Ranking minibinder variants against phosphoribosylglycinamide formyltransferase

The target is phosphoribosylglycinamide formyltransferase from Bacillales.

Target sequence: MDKHKQVETPAGLALLERLRTICTQFPEVQEKVDSFGHITFRVGDKPFVMLGERGLEASFSLKTTPHSQELLLHKGGYTKTPYIGQHGWVSVSGFTTPDWEEIEGLIQEGYLRTAPKRLAKLYREQQGQRR

Starting binder sequence: PPSVAELAERFRPKDPSDPESVFAMALEAARREGVDPGHIRELLPRLMVGPSGPKSFAEPPSRAEIEAEVARFPAADQPLLKSVALLVVEILRQ

The predicted pose of the binder on its target:
């Protein structure tokens, strides 16, 4: 039986730090470890980013839509997340060089689709007030 | 032992796109049917790559692969564990 691991490799910790930096920009995001041992970022207790490590490979997953997923899979740099990929999730391996500008935009879109309407509205108002 | 269809009528995850919610449903099903939930905690991770899997797309476990992993558990629990695993795979494939 394979044991679940917390993220502990240098590459995995770097991914985690980058994801924390992105996700702390959004209202009321919580970081929680799930029953499979994945580090998840949640709003309204629904996940929109997950990070896991199996063996030496860290990877993270982003909640998108089936339409966006199709485009990202064809563009390259993303794979369909196992099992939940039919719900629009895509994955990025820590062995690749992520396009962080694109990924940050995808994470923001996933947050807005996942968040309760109150929080999505709050975030958009905060963006309109930033100067 | 309950069939996959009978379990599906009785147990539904709050969010089928969230692996944690599907896991919680599987634990409740085992508990309600008198099987140690610890068997679910051991079985399901072995069958699933996880939502952050680093590899190319993998096919869900086949019925034969599920049966092979279930065979590691006490014979009395195997029918329920098989039905729960099949239900979990079906939910996550949707």
């Amino acid at each position: 039986m394979d044991k679940h691991k917390q993220v502990e490799t240098p590459a995995g910790l770097a991914l985690l730090e980058r994801l924390r930096t992105i996700c702390t920009q959004f209202p009321e995001v919580q970081e929680k470890v799930d029953s499979f041992g994945h580090i998840t970022f949640r709003v309204g207790d629904k996940p929109f980013v997950m990070l896991g490590e199996r063996g030496l490979e860290a990877s993270f997953s982003l909640k998108t839509t089936p339409h966006s997923q199709e485009l990202l899979l064809h563009k390259g740099g993303y794979t369909k997340t196992p099992y939940i990929g039919q719900h629009g999730w895509v994955s990025v391996s820590g062995f690749t060089t992520p396009d962080w500008e694109e990924i940050e935009g995808l994470i923001q879109e996933g947050y807005l689709r996942t968040a309760p309407k109150r929080l999505a509205k709050l975030y958009r108002e905060q963006q309109g007030q930033r100067r | 032992p309950p069939s996959v269809a009978e379990l599906a009528e009785r147990f539904r995850p709050k969010d089928p796109s969230d692996p944690e919610s599907v896991f919680a449903m599987a634990l409740e099903a085992a508990r309600r049917e008198g099987v140690d939930p610890g068997h679910i905690r051991e079985l399901l991770p072995r069958l699933m790559v996880g939502p952050s899997g680093p590899k190319s797309f993998a096919e869900p476990p086949s019925r034969a692969e599920i049966e092979a992993e279930v065979a590691r558990f006490p014979a009395a629990d195997q029918p329920l564990l098989k039905s729960v695993a099949l239900l979990v795979v079906e939910i996550l494939r949707q």

Nothing here is measured; all structures and binding effects are computational predictions.

Problem. By your best estimate, does S52E+R93L strengthen, weaken or preserve binding?

Solution. It strengthens predicted binding. In a binder loop, Ser52 hydrogen-bonds to the backbone of target Gly52, whereas Glu52 only grazes target Arg54. In the last helix, Leu93 loses arginine's backbone hydrogen bond to target Gln86 and brushes target Tyr83. Such light contacts do not explain the gain. This candidate becomes the incumbent, the design on which further replacements are made.

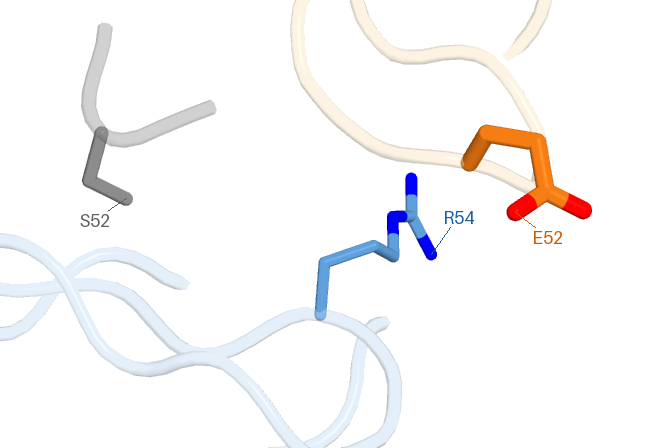
S52E near target Arg54, with the old side chain gray, the new one orange and target residues blue. The close-ups each come from a single predicted structure, whose polar contacts are dashed; the text counts only contacts that most of the models share.

Problem. Is E20P an upgrade?

Solution. No, a large predicted downgrade. Glu20, in the binder's second helix, rests against target Asp34 and Ser35, hydrogen-bonding to the serine's side chain and backbone. With proline, no reliable binding arrangement emerges. Proline cannot make those bonds, which probably matters.

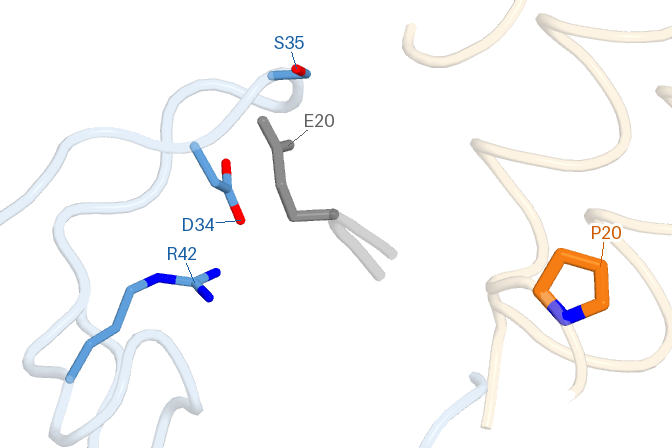
E20P overlaid on the earlier pose, beside target Asp34, Ser35 and Arg42.

Problem. Relative to the incumbent, is M48F+L92A a tighter or looser binder?

Solution. Neither; predicted affinity is about the same. Both helical positions keep their partners: target Phe36 and Tyr83 for Phe48, and target Tyr83 and Gln86 for Ala92. Binder Gln94 loses a backbone hydrogen bond, but these nonpolar exchanges seem tolerated. The incumbent stays.

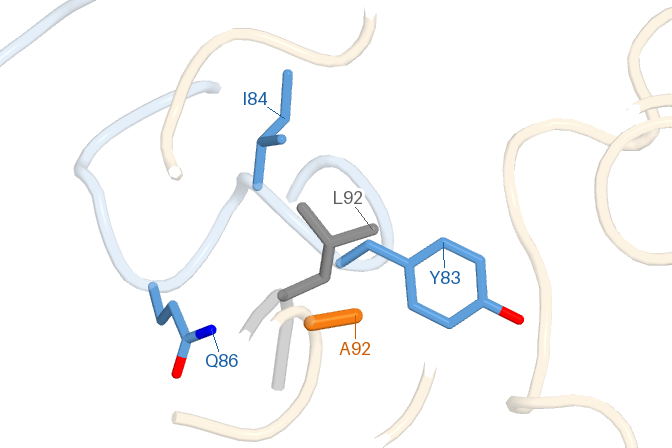
L92A beside target Tyr83, Ile84 and Gln86.

Problem. Would you expect P51Y to strengthen, weaken or preserve binding?

Solution. It roughly preserves it, by this prediction. The binder's loop residue Pro51 has no consistent partner, while Tyr51 meets target Tyr83. The binder shifts, however, and its Val49 leaves target Phe36, perhaps cancelling any benefit. Proline stays.

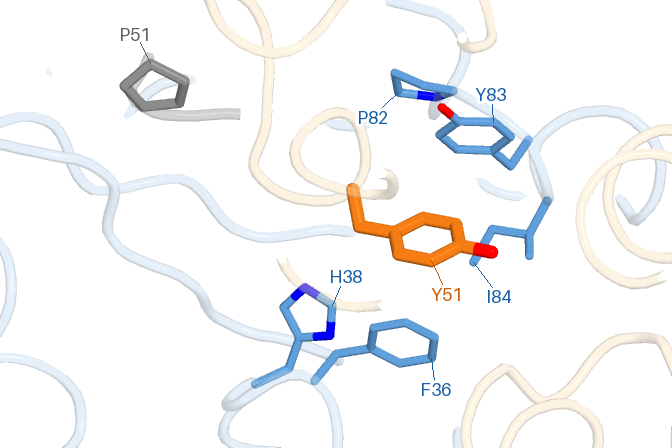
P51Y with target Phe36, His38 and Tyr83.

Problem. Is P61F+Q94Y an upgrade?

Solution. No, more of a predicted sidegrade, and it is not kept. As the binder shifts, loop position 61 trades packing against target Tyr83 for a backbone hydrogen bond to it. Terminal Tyr94 loses glutamine's backbone bond to target Gln86. Neither new ring finds steady packing.

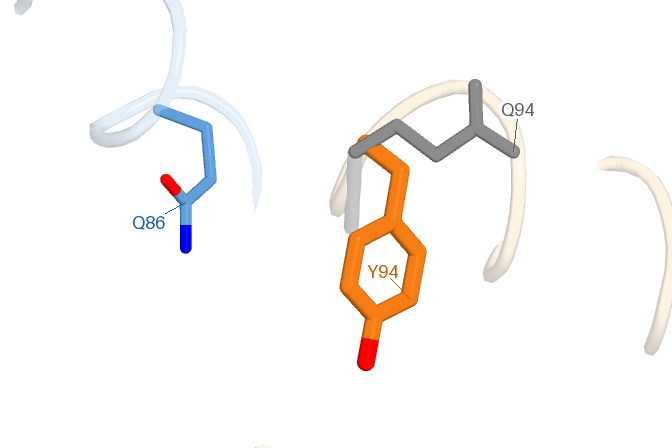
Q94Y near target Gln86.

Problem. Is the S56V candidate tighter or looser than the incumbent?

Solution. Much tighter, as modelled. Loop residue Ser56 only skims target Pro82. With valine, the binder repositions: Val56 nestles against target His38, Met50 and Phe60 and makes backbone hydrogen bonds to target His38 and Ser59. A branched nonpolar side chain plausibly suits this largely hydrophobic strand surface. Binder Asp15 also gains a salt bridge to target Lys46, and binder Phe57 reaches target Phe36 and Tyr83. S56V is carried forward.

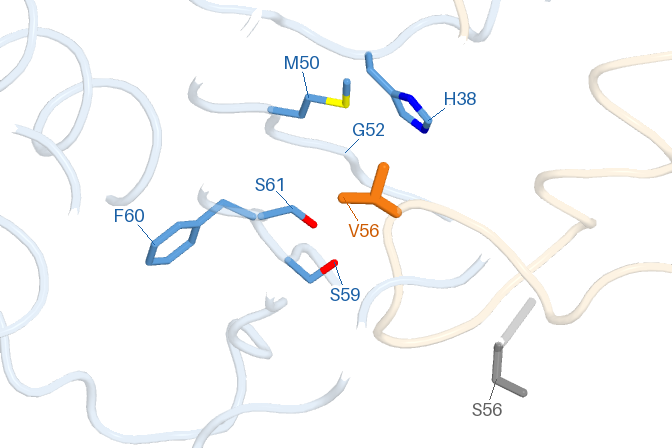
S56V among target His38, Met50, Ser59 and Phe60.

Problem. Does K55G+L93R strengthen, weaken or preserve binding, in your estimate?

Solution. It weakens predicted binding and is dropped. Binder Gly55 replaces lysine's faint touch on target Ser59 with a backbone bond to target Phe36. But Arg93 lacks leucine's packing against target Tyr83, and binder Val56 loses target Phe60 and its bond to His38. Either replacement could be responsible.

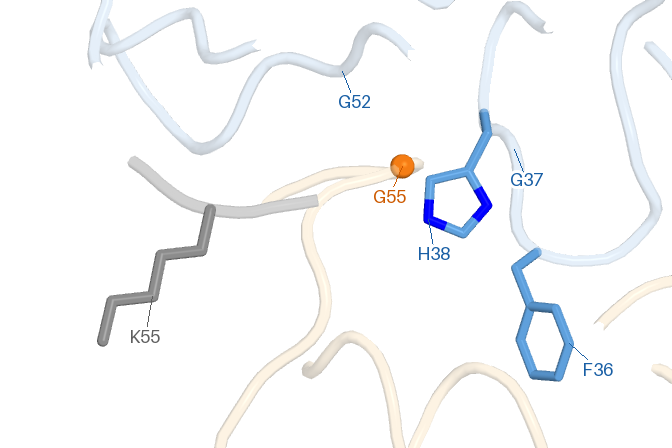
K55G near target Phe36, Gly37 and His38.

Problem. Is V49F+E52D an upgrade?

Solution. No, a steep computed downgrade. Val49, in the binder's third helix, contacts target Phe36 and Arg54; Phe49 exchanges Arg54 for His38. Asp52, like glutamate, merely grazes Arg54. Binder Asp15 loses its salt bridge and Val56 leaves target Phe60, so the larger ring may crowd the binder's loop.

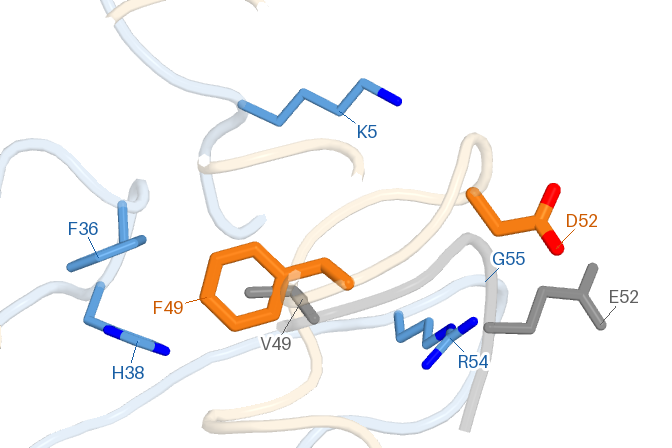
V49F+E52D with target Phe36, His38 and Arg54.

Problem. Compared with the incumbent, is A24Q+V49F tighter or looser?

Solution. Far looser, the prediction says. In the second helix, Gln24 brushes target Ser35 where alanine has no steady partner. Phe49 again meets target His38, while binder Val56 loses its bond to that histidine and its contact with target Phe60. The repetition implicates V49F without isolating it.

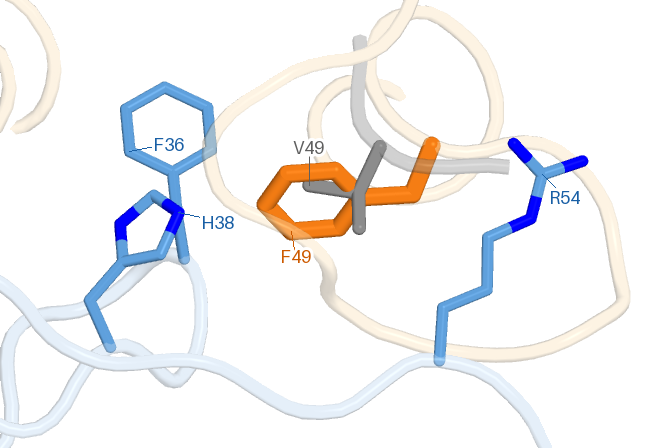
V49F beside target Phe36, His38 and Arg54.

Problem. Should E20H+F57V strengthen, weaken or preserve binding?

Solution. It greatly weakens predicted binding, leaving no dependable pose. The candidate removes both Glu20, which bonds to target Ser35, and the loop's Phe57 ring, which lies against target Phe36, His38, Pro82 and Tyr83. Their contributions cannot be separated.

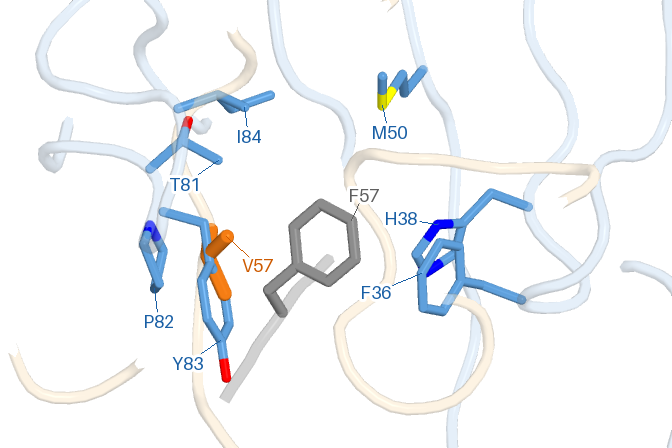
F57V overlaid on the earlier pose, among target Phe36, His38, Pro82 and Tyr83.

Problem. Is E20H+P54K an upgrade?

Solution. No, a major predicted downgrade, with the binder's placement uncertain. The incumbent's loop residue Pro54 touches target Glu57 and makes a backbone bond to target Ser59. Lysine may disturb this, but losing Glu20 is the recurring suspect.

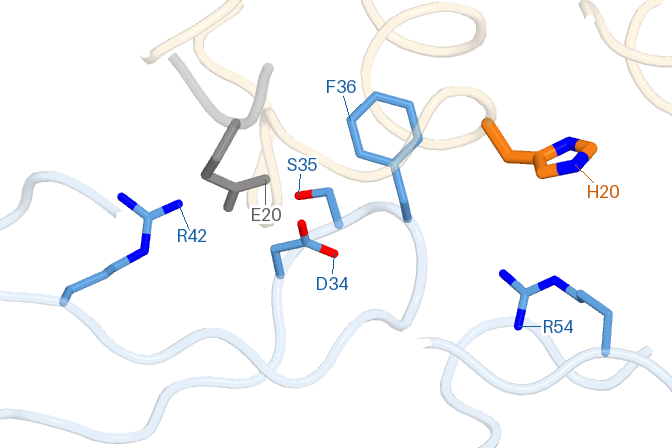
E20H overlaid on the earlier pose, near target Asp34, Ser35 and Phe36.

Problem. Does G50D+Q94S bind more tightly or loosely than the incumbent?

Solution. Neither; computed affinity roughly matches, and the incumbent stays. Loop position 50 skims target Arg54 either way. Ser94 retains the backbone bond to target Gln86, which evidently does not require glutamine on the binder.

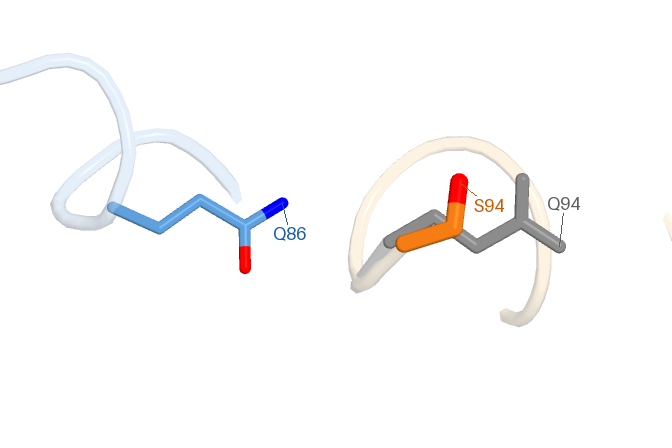
Q94S beside target Gln86.

Problem. What is your estimate for S17M+V56A: stronger, weaker or preserved binding?

Solution. Weaker, by this prediction. Loop position 17 keeps its contact with target His87. Ala56, however, loses valine's packing and backbone bonds, only brushing target His38, Ser59 and Ser61. Alanine is probably too small, though the pairing leaves some doubt.

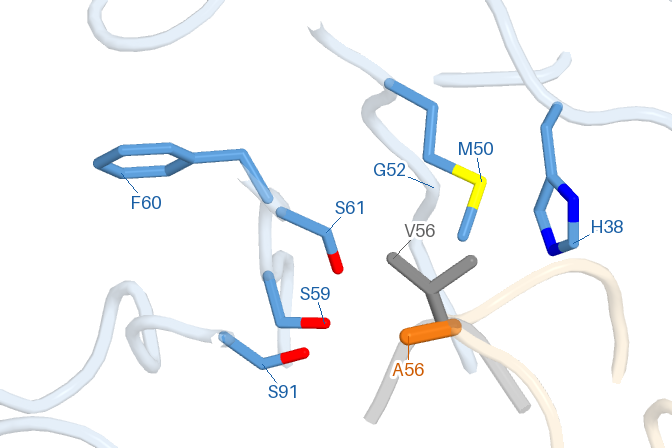
V56A among target His38, Met50, Ser59 and Phe60.

Problem. Is E20K+L93I an upgrade?

Solution. No, a severe predicted downgrade without a trustworthy pose. Lys20 might seem to suit nearby target Asp34 better than a like-charged glutamate, but glutamate's bonds to target Ser35 apparently matter more. Changing Leu93, which rests on target Tyr83, may also contribute.

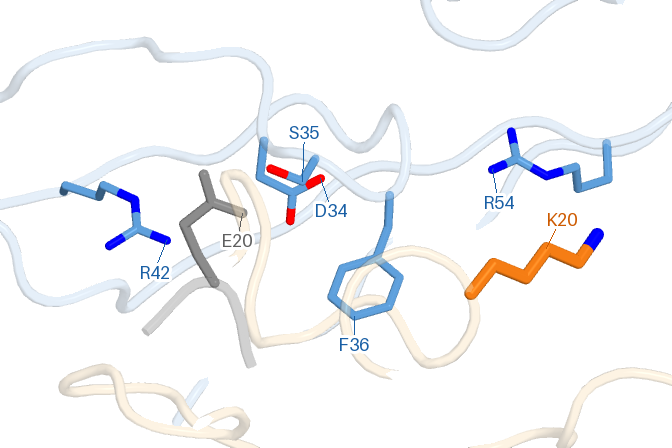
E20K overlaid on the earlier pose, near target Asp34, Ser35 and Arg42.

Problem. Relative to the incumbent, is A24Q+K55G tighter or looser?

Solution. Tighter, as predicted, and both replacements are kept. Gln24 adds a light touch on target Ser35, while Gly55 turns a glancing contact with target Ser59 into a backbone hydrogen bond. Further backbone bonds join binder Val49 and Glu52 to target Arg54, and binder Pro51 to target Gly55, although binder Pro19 leaves target Met50. Glycine's flexibility may let the loop settle. Both replacements also occur in losing pairs, so neither earns sole credit.

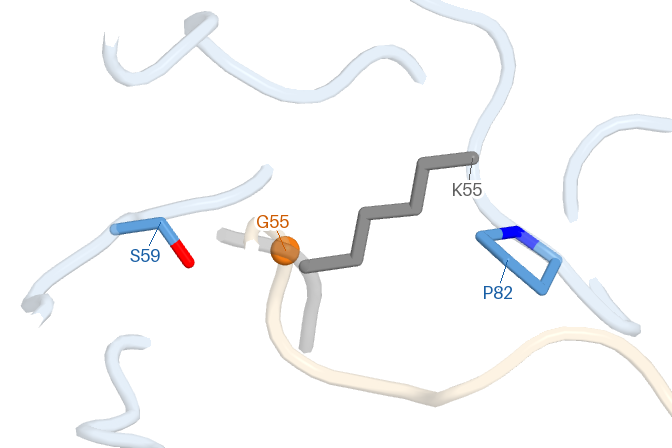
K55G with target Ser59 and Pro82.

Problem. Would G53E+P54N strengthen, weaken or preserve binding?

Solution. It weakens modelled binding. The binder's loop position 53 moves from grazing target Arg54 and Glu57 to grazing the target's N-terminal segment and Phe36. Asn54 bonds to target Glu53 in place of proline's backbone bond to Arg54. Binder Pro51 also loses its bond to target Gly55, suggesting that the replaced glycine and proline support a better loop shape.

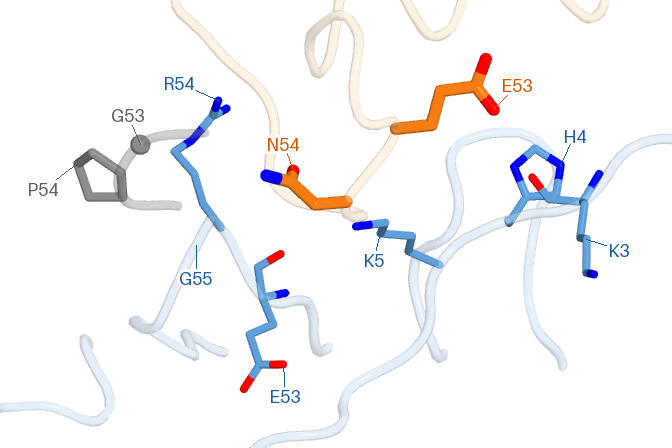
G53E+P54N with target Lys3, His4, Lys5, Glu53 and Arg54.

Problem. Is D15T+E52D an upgrade?

Solution. No, a large computed downgrade. Neutral Thr15 loses the loop's salt bridge to target Lys46. Asp52 makes a backbone bond to target Gly55 instead of Arg54, and binder Ser17, Val49 and Pro51 lose contacts. Both the missing charge and the rearranged loop may contribute.

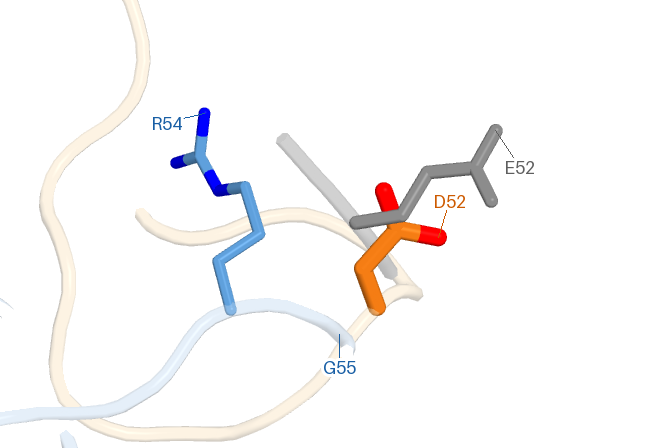
E52D beside target Arg54 and Gly55.

The best design overall carries A24Q+S52E+K55G+S56V+R93L. Its modelled interface is confident, and it is predicted to bind far better than the start.

Final sequence: PPSVAELAERFRPKDPSDPESVFQMALEAARREGVDPGHIRELLPRLMVGPEGPGVFAEPPSRAEIEAEVARFPAADQPLLKSVALLVVEILLQ

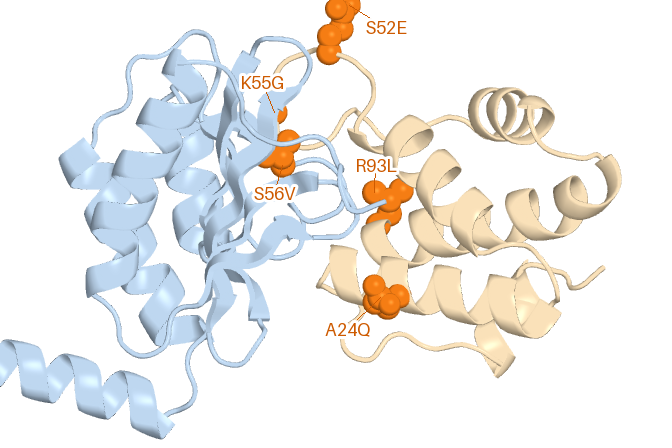
The final complex, with the target pale blue, the binder pale orange and side chains differing from the start as orange spheres.

The predictions favor nonpolar cover for the target's hydrophobic surface. Binder Val56, against target His38, Met50 and Phe60, has the clearest support. Binder Pro19, Phe23, Met48, Val49 and Phe57 surround target Phe36, while binder Met48, Phe57, Leu92 and Leu93 help cover target Tyr83. The favored polar anchors are acidic: Glu20 hydrogen-bonds to target Ser35, and Asp15 and the untested Asp18 pair with target Lys46 and Arg42, respectively. The binder's loop fares best with Glu52, Gly53, Pro54 and Gly55, a stretch whose backbone bonds to target Arg54 and Ser59.

The predictions argue against replacing Glu20 or shrinking Val56. On paired evidence only, they also disfavor phenylalanine at binder position 49, aspartate at 52, arginine at 93 and losing the charge at 15. Binder positions 48, 50, 51, 61, 92 and 94 tolerate the replacements tried, without clear predicted gain.